# Tuning a nanobody against a MoaD/ThiS family protein

The target is a MoaD/ThiS family protein from Cellvibrionales, a member of a family of small sulfur carriers. Its site combines a largely hydrophobic strand surface with neighbouring loops and the C-terminal tail.

Target sequence: MINLLFFGRLGDFAKNVPDTIDASTPREIIEFLQQDFPILAAELRDPHVLIAVNKSIADWDSELTDDCEVAFLPPVTGG

Starting nanobody: QVQLQESGGGLVQAGGSLRLSCAASGNLSSDVAVGWYRQAPGKEREFVAAIGEGDFGVYADSVKGRFTISRDNAKNTVYLQMNSLKPEDTAVYYCASSRTDYWGQGTQVTVSS

In silico complex, binder last:
Amino acid sequence: MINLLFFGRLGDFAKNVPDTIDASTPREIIEFLQQDFPILAAELRDPHVLIAVNKSIADWDSELTDDCEVAFLPPVTGG
Amino acid sequence: QVQLQESGGGLVQAGGSLRLSCAASGNLSSDVAVGWYRQAPGKEREFVAAIGEGDFGVYADSVKGRFTISRDNAKNTVYLQMNSLKPEDTAVYYCASSRTDYWGQGTQVTVSS
Repeated sequence: MINLLFFGRLGDFAKNVPDTIDASTPREIIEFLQQDFPILAAELRDPHVLIAVNKSIADWDSELTDDCEVAFLPPVTGG
Repeated sequence: QVQLQESGGGLVQAGGSLRLSCAASGNLSSDVAVGWYRQAPGKEREFVAAIGEGDFGVYADSVKGRFTISRDNAKNTVYLQMNSLKPEDTAVYYCASSRTDYWGQGTQVTVSS
């Protein structure tokens, strides 16, 4: 099981998302969300969304370990 | 629109500390994520740290444990506390937020060996 956090406007679409799910990569989290939380899933597909695993920056295909924390932050770029 | 200004850079010996500031001219509500990036000579700009609501910080592996990002919403300012600095941390540091579309001039950090 992995622990999920959604920050900023992403949190507005995540109010009923389970606190934990099974996933091996952050990309699998989008696949889990697609059926019941399609607006959140669409927001997460922005390529500039930041992904953190245990507070370290990560990629959509990073390997997730049991009990890790996965956080999504809205895009932060200068352009 | 939010405008950001970086400050706090300087010259420091390895093992030393600096605190960078990212001051905003507009309202930095709790929904605005702010991040720090850096660019060393001859390298591409790279992610350093970002902060979401409250004190939730995210870090590049190369700085985790040494750098701390924080936010003071009353002052509309985000800080990057840099401890145990290494020569490899030498770069121009830029801040950005989820509401900006530009890079500023940045603030130079130089760590001497």

Every structure here is computed, and every binding outcome is inferred from those structures rather than measured. Residues are numbered sequentially along each chain, without an antibody numbering scheme.

On the target, the strands contribute Leu5, Phe7, Leu50, Ala52, Glu69, Ala71 and Leu73. Around them lie Gly8, the loop from Asn54 to Ile57, and the tail from Pro74 to Gly79. Each round makes a swap in the nanobody and compares it with the parent sequence, meaning the best design so far.

Round 1. Q: What's Ala96Glu likely to do to binding? A: Likely diminish it. Ala96, in CDR3, rests against the target's Thr77, and with glutamate there the complex can no longer be modelled reliably. A longer, charged side chain may fit poorly so close to the tail.

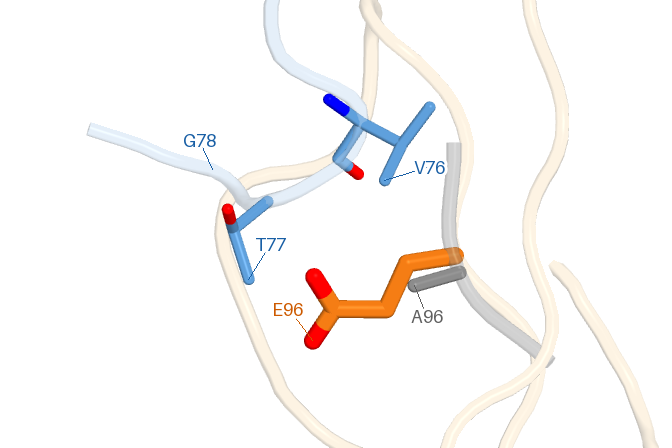
Ala96Glu beside target Val76, Thr77 and Gly78, with the old side chain gray, the new one orange and target residues blue. In every panel, a dashed line is a polar contact in that particular model; the text counts only contacts that most of the models share.

Round 2. Q: Does Ser97Tyr do anything to predicted binding? A: Yes, it weakens it. This CDR3 serine only grazes the target's Pro75, Val76 and Thr77, and the tyrosine variant has no dependable placement. Light contact does not necessarily mean there is room for a ring.

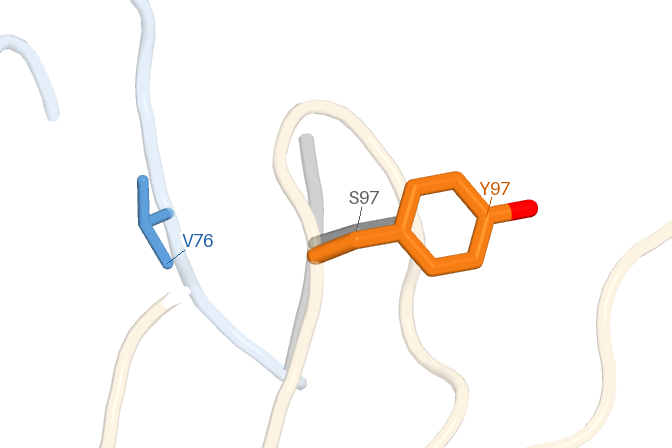
Ser97Tyr near target Val76.

Round 3. Q: Is the Phe56Leu variant predicted to bind worse than the parent sequence? A: Yes, it is worse. Phe56, in CDR2, nestles among the target's Leu5, Phe7, Lys55, Glu69 and Ala71. With leucine, the binding arrangement becomes uncertain. Leucine is still hydrophobic, so the ring's size and flat shape probably matter.

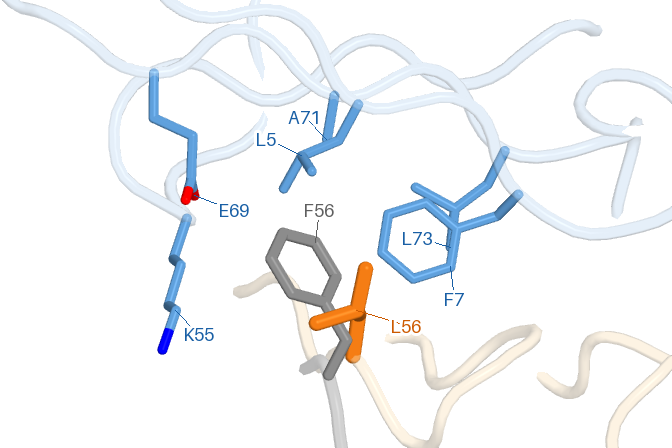
Phe56Leu laid onto the parent's pose, with target Leu5, Phe7, Lys55, Glu69, Ala71 and Leu73.

Round 4. Q: Would ordering Tyr102Leu give me a better binder? A: No, the prediction is an equivalent one. In CDR3, both tyrosine and leucine make a backbone-to-backbone hydrogen bond with the target's Gly78. That bond needs no ring, which may explain the tolerance. The parent sequence keeps Tyr102.

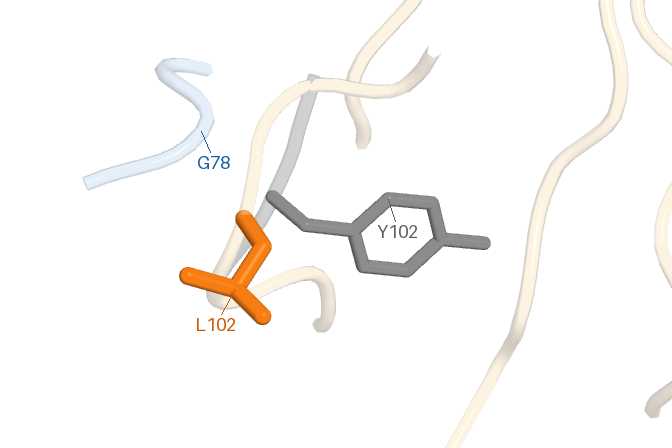
Tyr102Leu beside target Gly78.

Round 5. Q: Does Asp101Pro help, hurt or make no difference? A: It is predicted to hurt. Asp101 only skims the target's Gly78 and Gly79, yet the proline variant cannot be placed with confidence. Proline restricts the backbone and might distort CDR3 just before the hydrogen bond made by Tyr102.

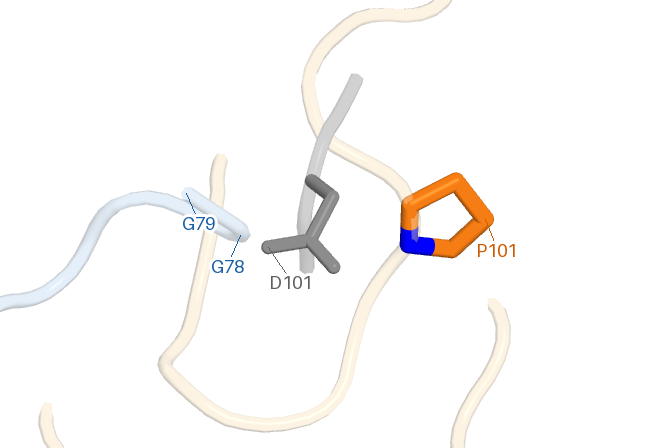
Asp101Pro near target Gly78 and Gly79.

Round 6. Q: Is it true that Val34Ile would leave binding unaffected? A: No, predicted binding drops. Val34, in CDR1, has only slight contact with the target's Val76, but adding a single carbon leaves the modelled complex in doubt. The contacts do not explain why.

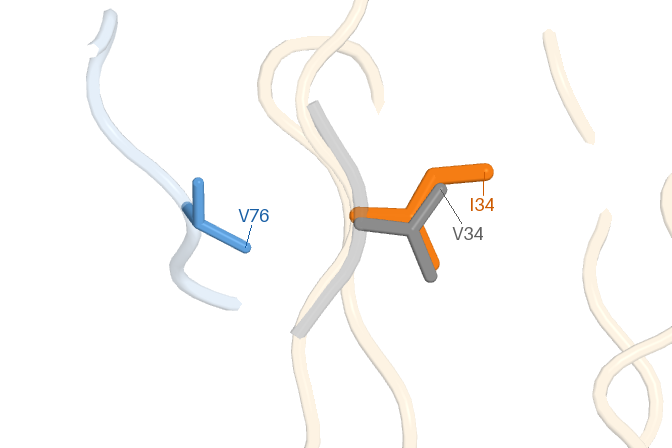
Val34Ile near target Val76.

Round 7. Q: What's Tyr59Asn likely to do to binding? A: Likely reduce it. The backbone of Tyr59, in CDR2, hydrogen-bonds to the backbone of the target's Lys55 and Ile57. Asparagine could in principle do the same, but gives no trustworthy complex. Perhaps the ring helps hold this stretch of the nanobody in shape.

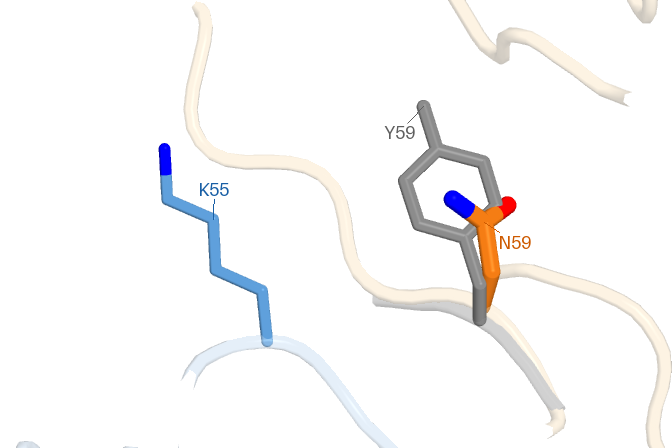
Tyr59Asn beside target Lys55.

Round 8. Q: Does Gly57Gln change binding at all? A: Yes, it is expected to weaken it. The nanobody's Gly57 brushes the target's Lys55, and glutamine leaves the docking unresolved. Glycine may allow a backbone shape that CDR2 needs between Phe56 and Val58.

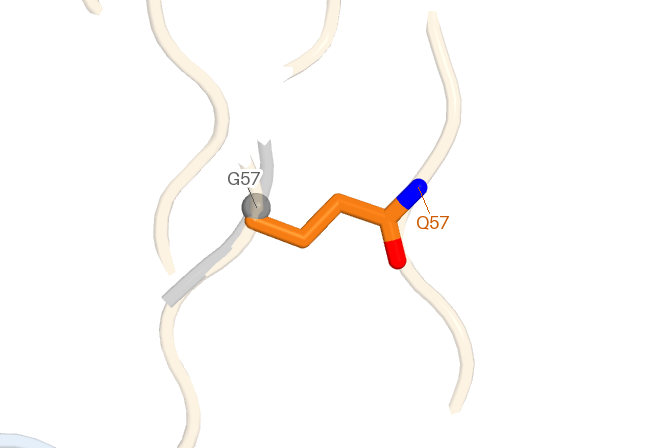
Gly57Gln, with no target residue close enough to be drawn.

Round 9. Q: Is Val58Asp worse at binding than the parent sequence? A: Yes, according to the prediction. Val58, in CDR2, sits against the target's Ala52, Ile57 and Leu73, while the aspartate variant has no convincing fit. Burying a negative charge among these nonpolar side chains is probably costly.

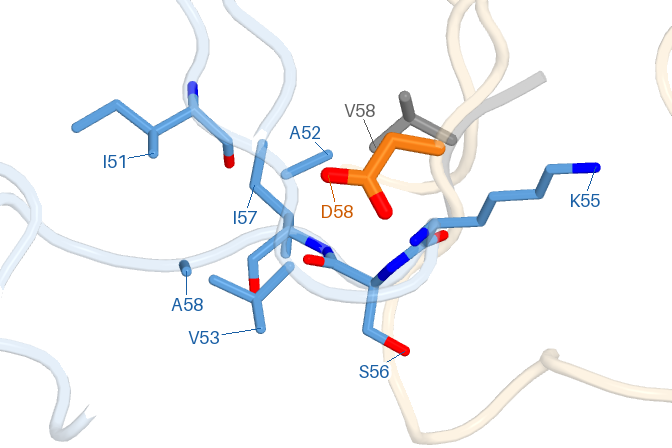
Val58Asp laid onto the parent's pose, with target Ile51, Ala52, Val53, Lys55, Ser56, Ile57 and Ala58.

Round 10. Q: Would ordering Phe56Lys get me a better binder? A: No, a worse one is expected. Lysine might seem a natural partner for the target's Glu69, but no reliable complex emerges. A flexible, charged chain is presumably a poor substitute for a ring against the target's Leu5, Phe7 and Ala71.

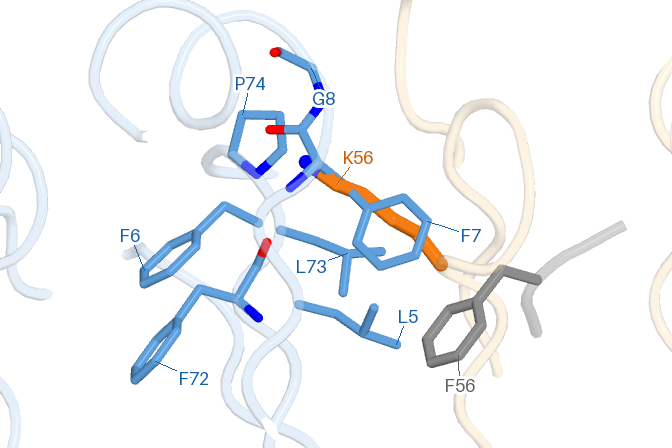
Phe56Lys laid onto the parent's pose, with target Leu5, Phe6, Phe7, Gly8, Phe72, Leu73 and Pro74.

Round 11. Q: How does Phe56Ala rate: helpful, harmful or neutral? A: Harmful, by prediction. Again the nanobody's position on the target becomes uncertain. A methyl group probably cannot cover the strand surface that phenylalanine spans, consistent with the leucine result.

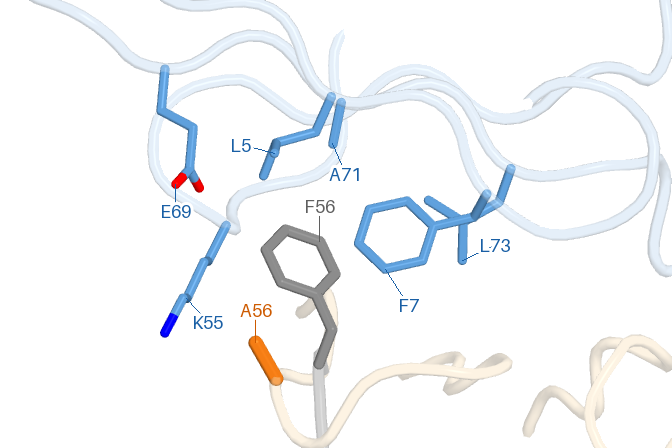
Phe56Ala laid onto the parent's pose, with target Leu5, Phe7, Lys55, Glu69, Ala71 and Leu73.

Round 12. Q: Is it true that Ser98Glu would leave binding unaffected? A: No, predicted binding rises. Ser98, in CDR3, merely grazes the target's Pro75 and Val76. Glutamate reaches the target's Gly8 and Pro74, forms a salt bridge with its Arg9, and hydrogen-bonds to that arginine's backbone. Elsewhere, Glu53 loses its hydrogen bond to target Gly8, and Val58 trades contact with target Ile57 for Lys55. The new charge pairing plausibly outweighs the losses. Glu98 joins the parent sequence.

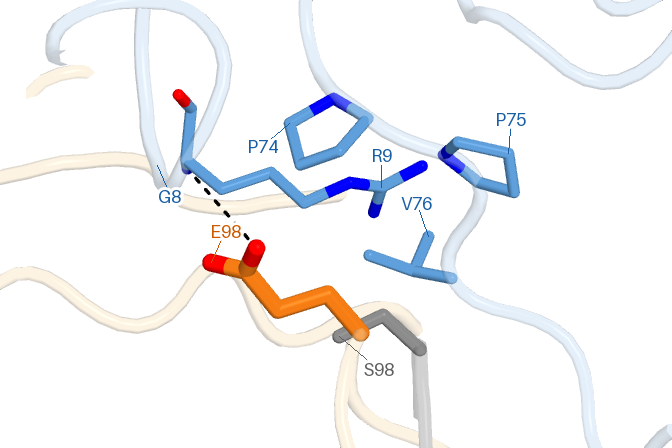
Ser98Glu with target Gly8, Arg9, Pro74, Pro75 and Val76.

Round 13. Q: What's Thr100Ser likely to do to binding? A: Likely nothing. This CDR3 threonine brushes the target's Thr77, and serine brushes Gly78 and Gly79 instead. Neither engages the tail closely, so the methyl group seems dispensable. Thr100 stays.

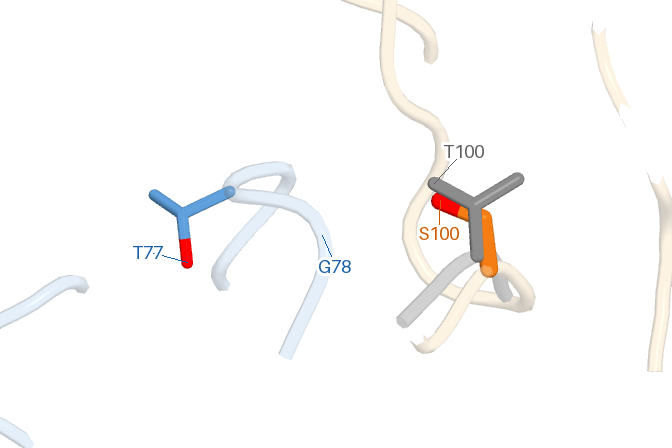
Thr100Ser near target Thr77 and Gly78.

Round 14. Q: With Glu98 in place, does Val34Ile do anything to binding? A: Not really, the prediction is neutral. Both side chains only skim the target's Val76, though the nanobody's Lys64 loses contact with target Lys55. The contrast with round 6 suggests that this parent tolerates the swap better. Val34 stays.

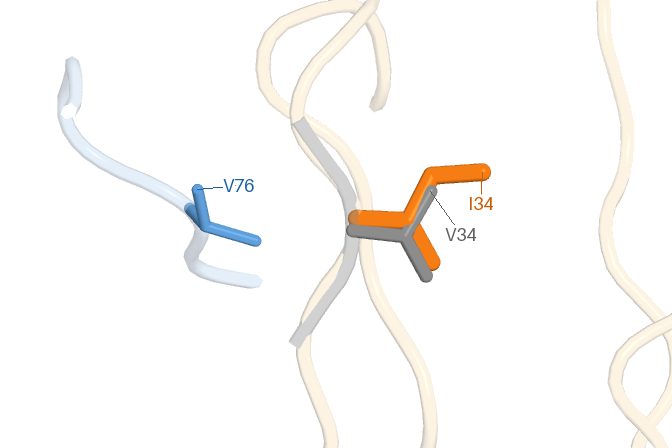
Val34Ile on the Glu98 parent, near target Val76.

Round 15. Q: Is the Asp31Tyr variant a worse binder than the parent sequence? A: Yes, it is computed to be worse. At this CDR1 position, aspartate and tyrosine alike make only glancing contact with the target's Gly8. The ring gains no new grip, and the contacts leave the decline unexplained.

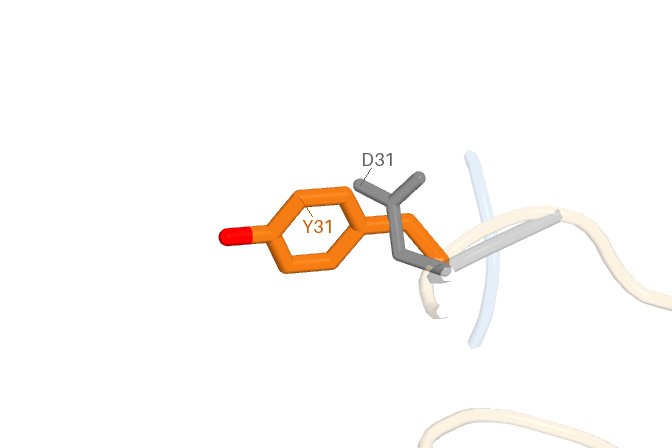
Asp31Tyr, with no target residue close enough to be drawn.

Round 16. Q: Would ordering Gly52Tyr give me a better binder? A: Yes, a far better one is predicted. Gly52, in CDR2, scarcely reaches the target's Phe7 and Leu73. Tyrosine presses against both, adds the target's Pro74 and Val76, and hydrogen-bonds to the Pro74 backbone. It appears to fill a hydrophobic gap while finding a polar partner. Glu53 regains its bond to target Gly8, and Val58 its contact with target Ile57. In exchange, Ala33 loses contact with target Pro74, Glu98 loses contact with target Gly8, and Lys64 leans on target Ser56 instead of hydrogen-bonding to it. Tyr52 is carried forward.

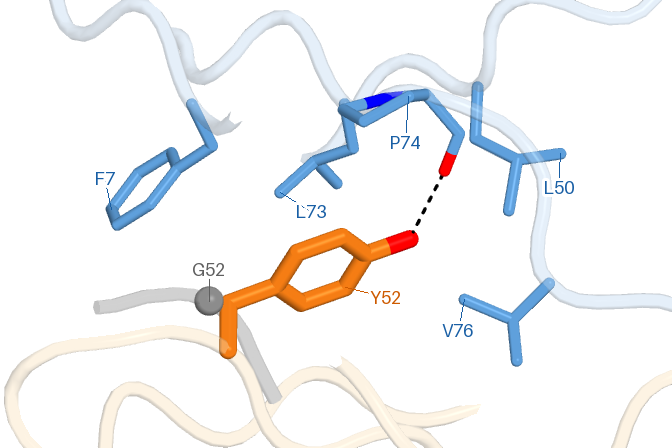
Gly52Tyr with target Phe7, Leu50, Leu73, Pro74 and Val76.

Round 17. Q: With Tyr52 in place, does Thr100Ser help, hurt or make no difference? A: No real difference is predicted. Threonine lightly touches the target's Thr77, and serine lightly touches Thr77 and Gly78. The position remains peripheral, and the parent sequence is unchanged.

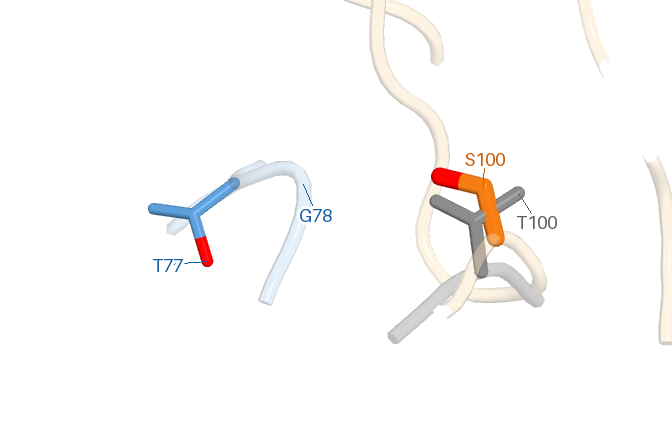
Thr100Ser on the Tyr52 parent, near target Thr77 and Gly78.

Round 18. Q: Is it true that Phe56Gly would leave binding unaffected? A: No, predicted binding drops sharply. Glycine has no side chain to offer the target's Leu5, Phe7, Lys55, Glu69 and Ala71, and the complex cannot be modelled dependably. Even with Tyr52 and Glu98 present, this ring seems to be needed.

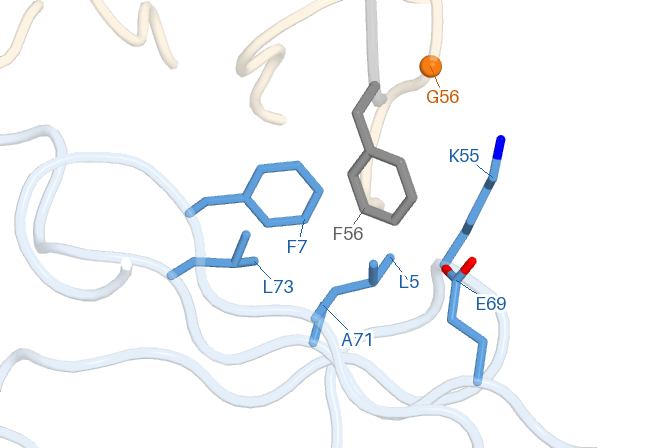
Phe56Gly with target Leu5, Phe7, Lys55, Glu69, Ala71 and Leu73.

Round 19. Q: What's Gly35Ser likely to do to binding? A: Likely enhance it. Gly35, in CDR1, hardly meets the target's Val76, whereas serine sits against it and hydrogen-bonds to its backbone. Framework residue Tyr37 gives up its own hydrogen bond and contact with Val76. Serine thus takes over an existing role, perhaps with better geometry, and is kept.

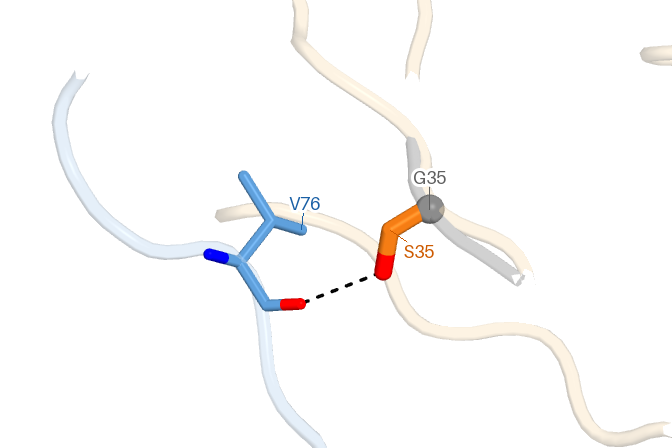
Gly35Ser beside target Val76.

The best design is Gly35Ser + Gly52Tyr + Ser98Glu. It is predicted to bind far better than the starting nanobody, and its interface is modelled with confidence.

Final sequence: QVQLQESGGGLVQAGGSLRLSCAASGNLSSDVAVSWYRQAPGKEREFVAAIYEGDFGVYADSVKGRFTISRDNAKNTVYLQMNSLKPEDTAVYYCASERTDYWGQGTQVTVSS

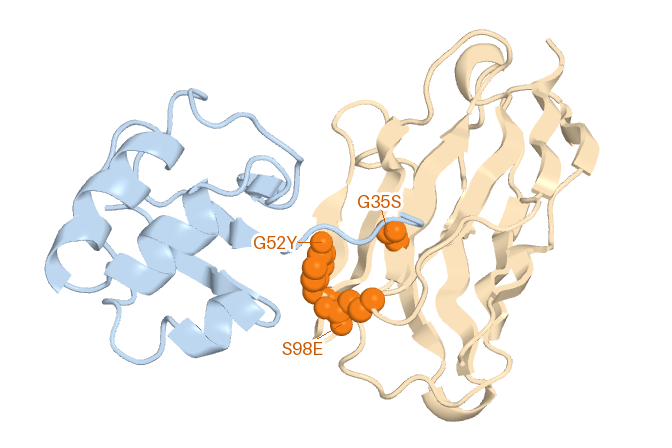
The whole final complex, with the target pale blue, the nanobody pale orange and the side chains that differ from the start as orange spheres.

So what does this target want? The predictions favor a hydrophobic centre supplied by CDR2: phenylalanine at 56 over the target's Leu5, Phe7 and Ala71, tyrosine at 52 between its Phe7 and tail, and valine at 58 against its Ala52, Ile57 and Leu73. Next to these, Tyr59 pairs with the backbone of the target's loop. Framework residues Phe47, Asp61 and Lys64 also meet that loop, though none is varied here.

Along the target's tail, the predictions favor small residues and backbone hydrogen bonds: serine at 35 for Val76, alanine at 96 against Thr77, and the backbone of 102, as tyrosine or leucine, for Gly78. Glutamate is preferred to serine at 98, where it first pairs with the target's Arg9, although that salt bridge is not among the final model's main contacts. Position 100 accepts threonine or serine.

The predictions argue against losing the ring at 56 or 59, placing a negative charge at 58 or 96, and introducing glutamine at 57, proline at 101 or tyrosine at 31 or 97. Added bulk is favored where it gains real contact with the target, as Tyr52 does.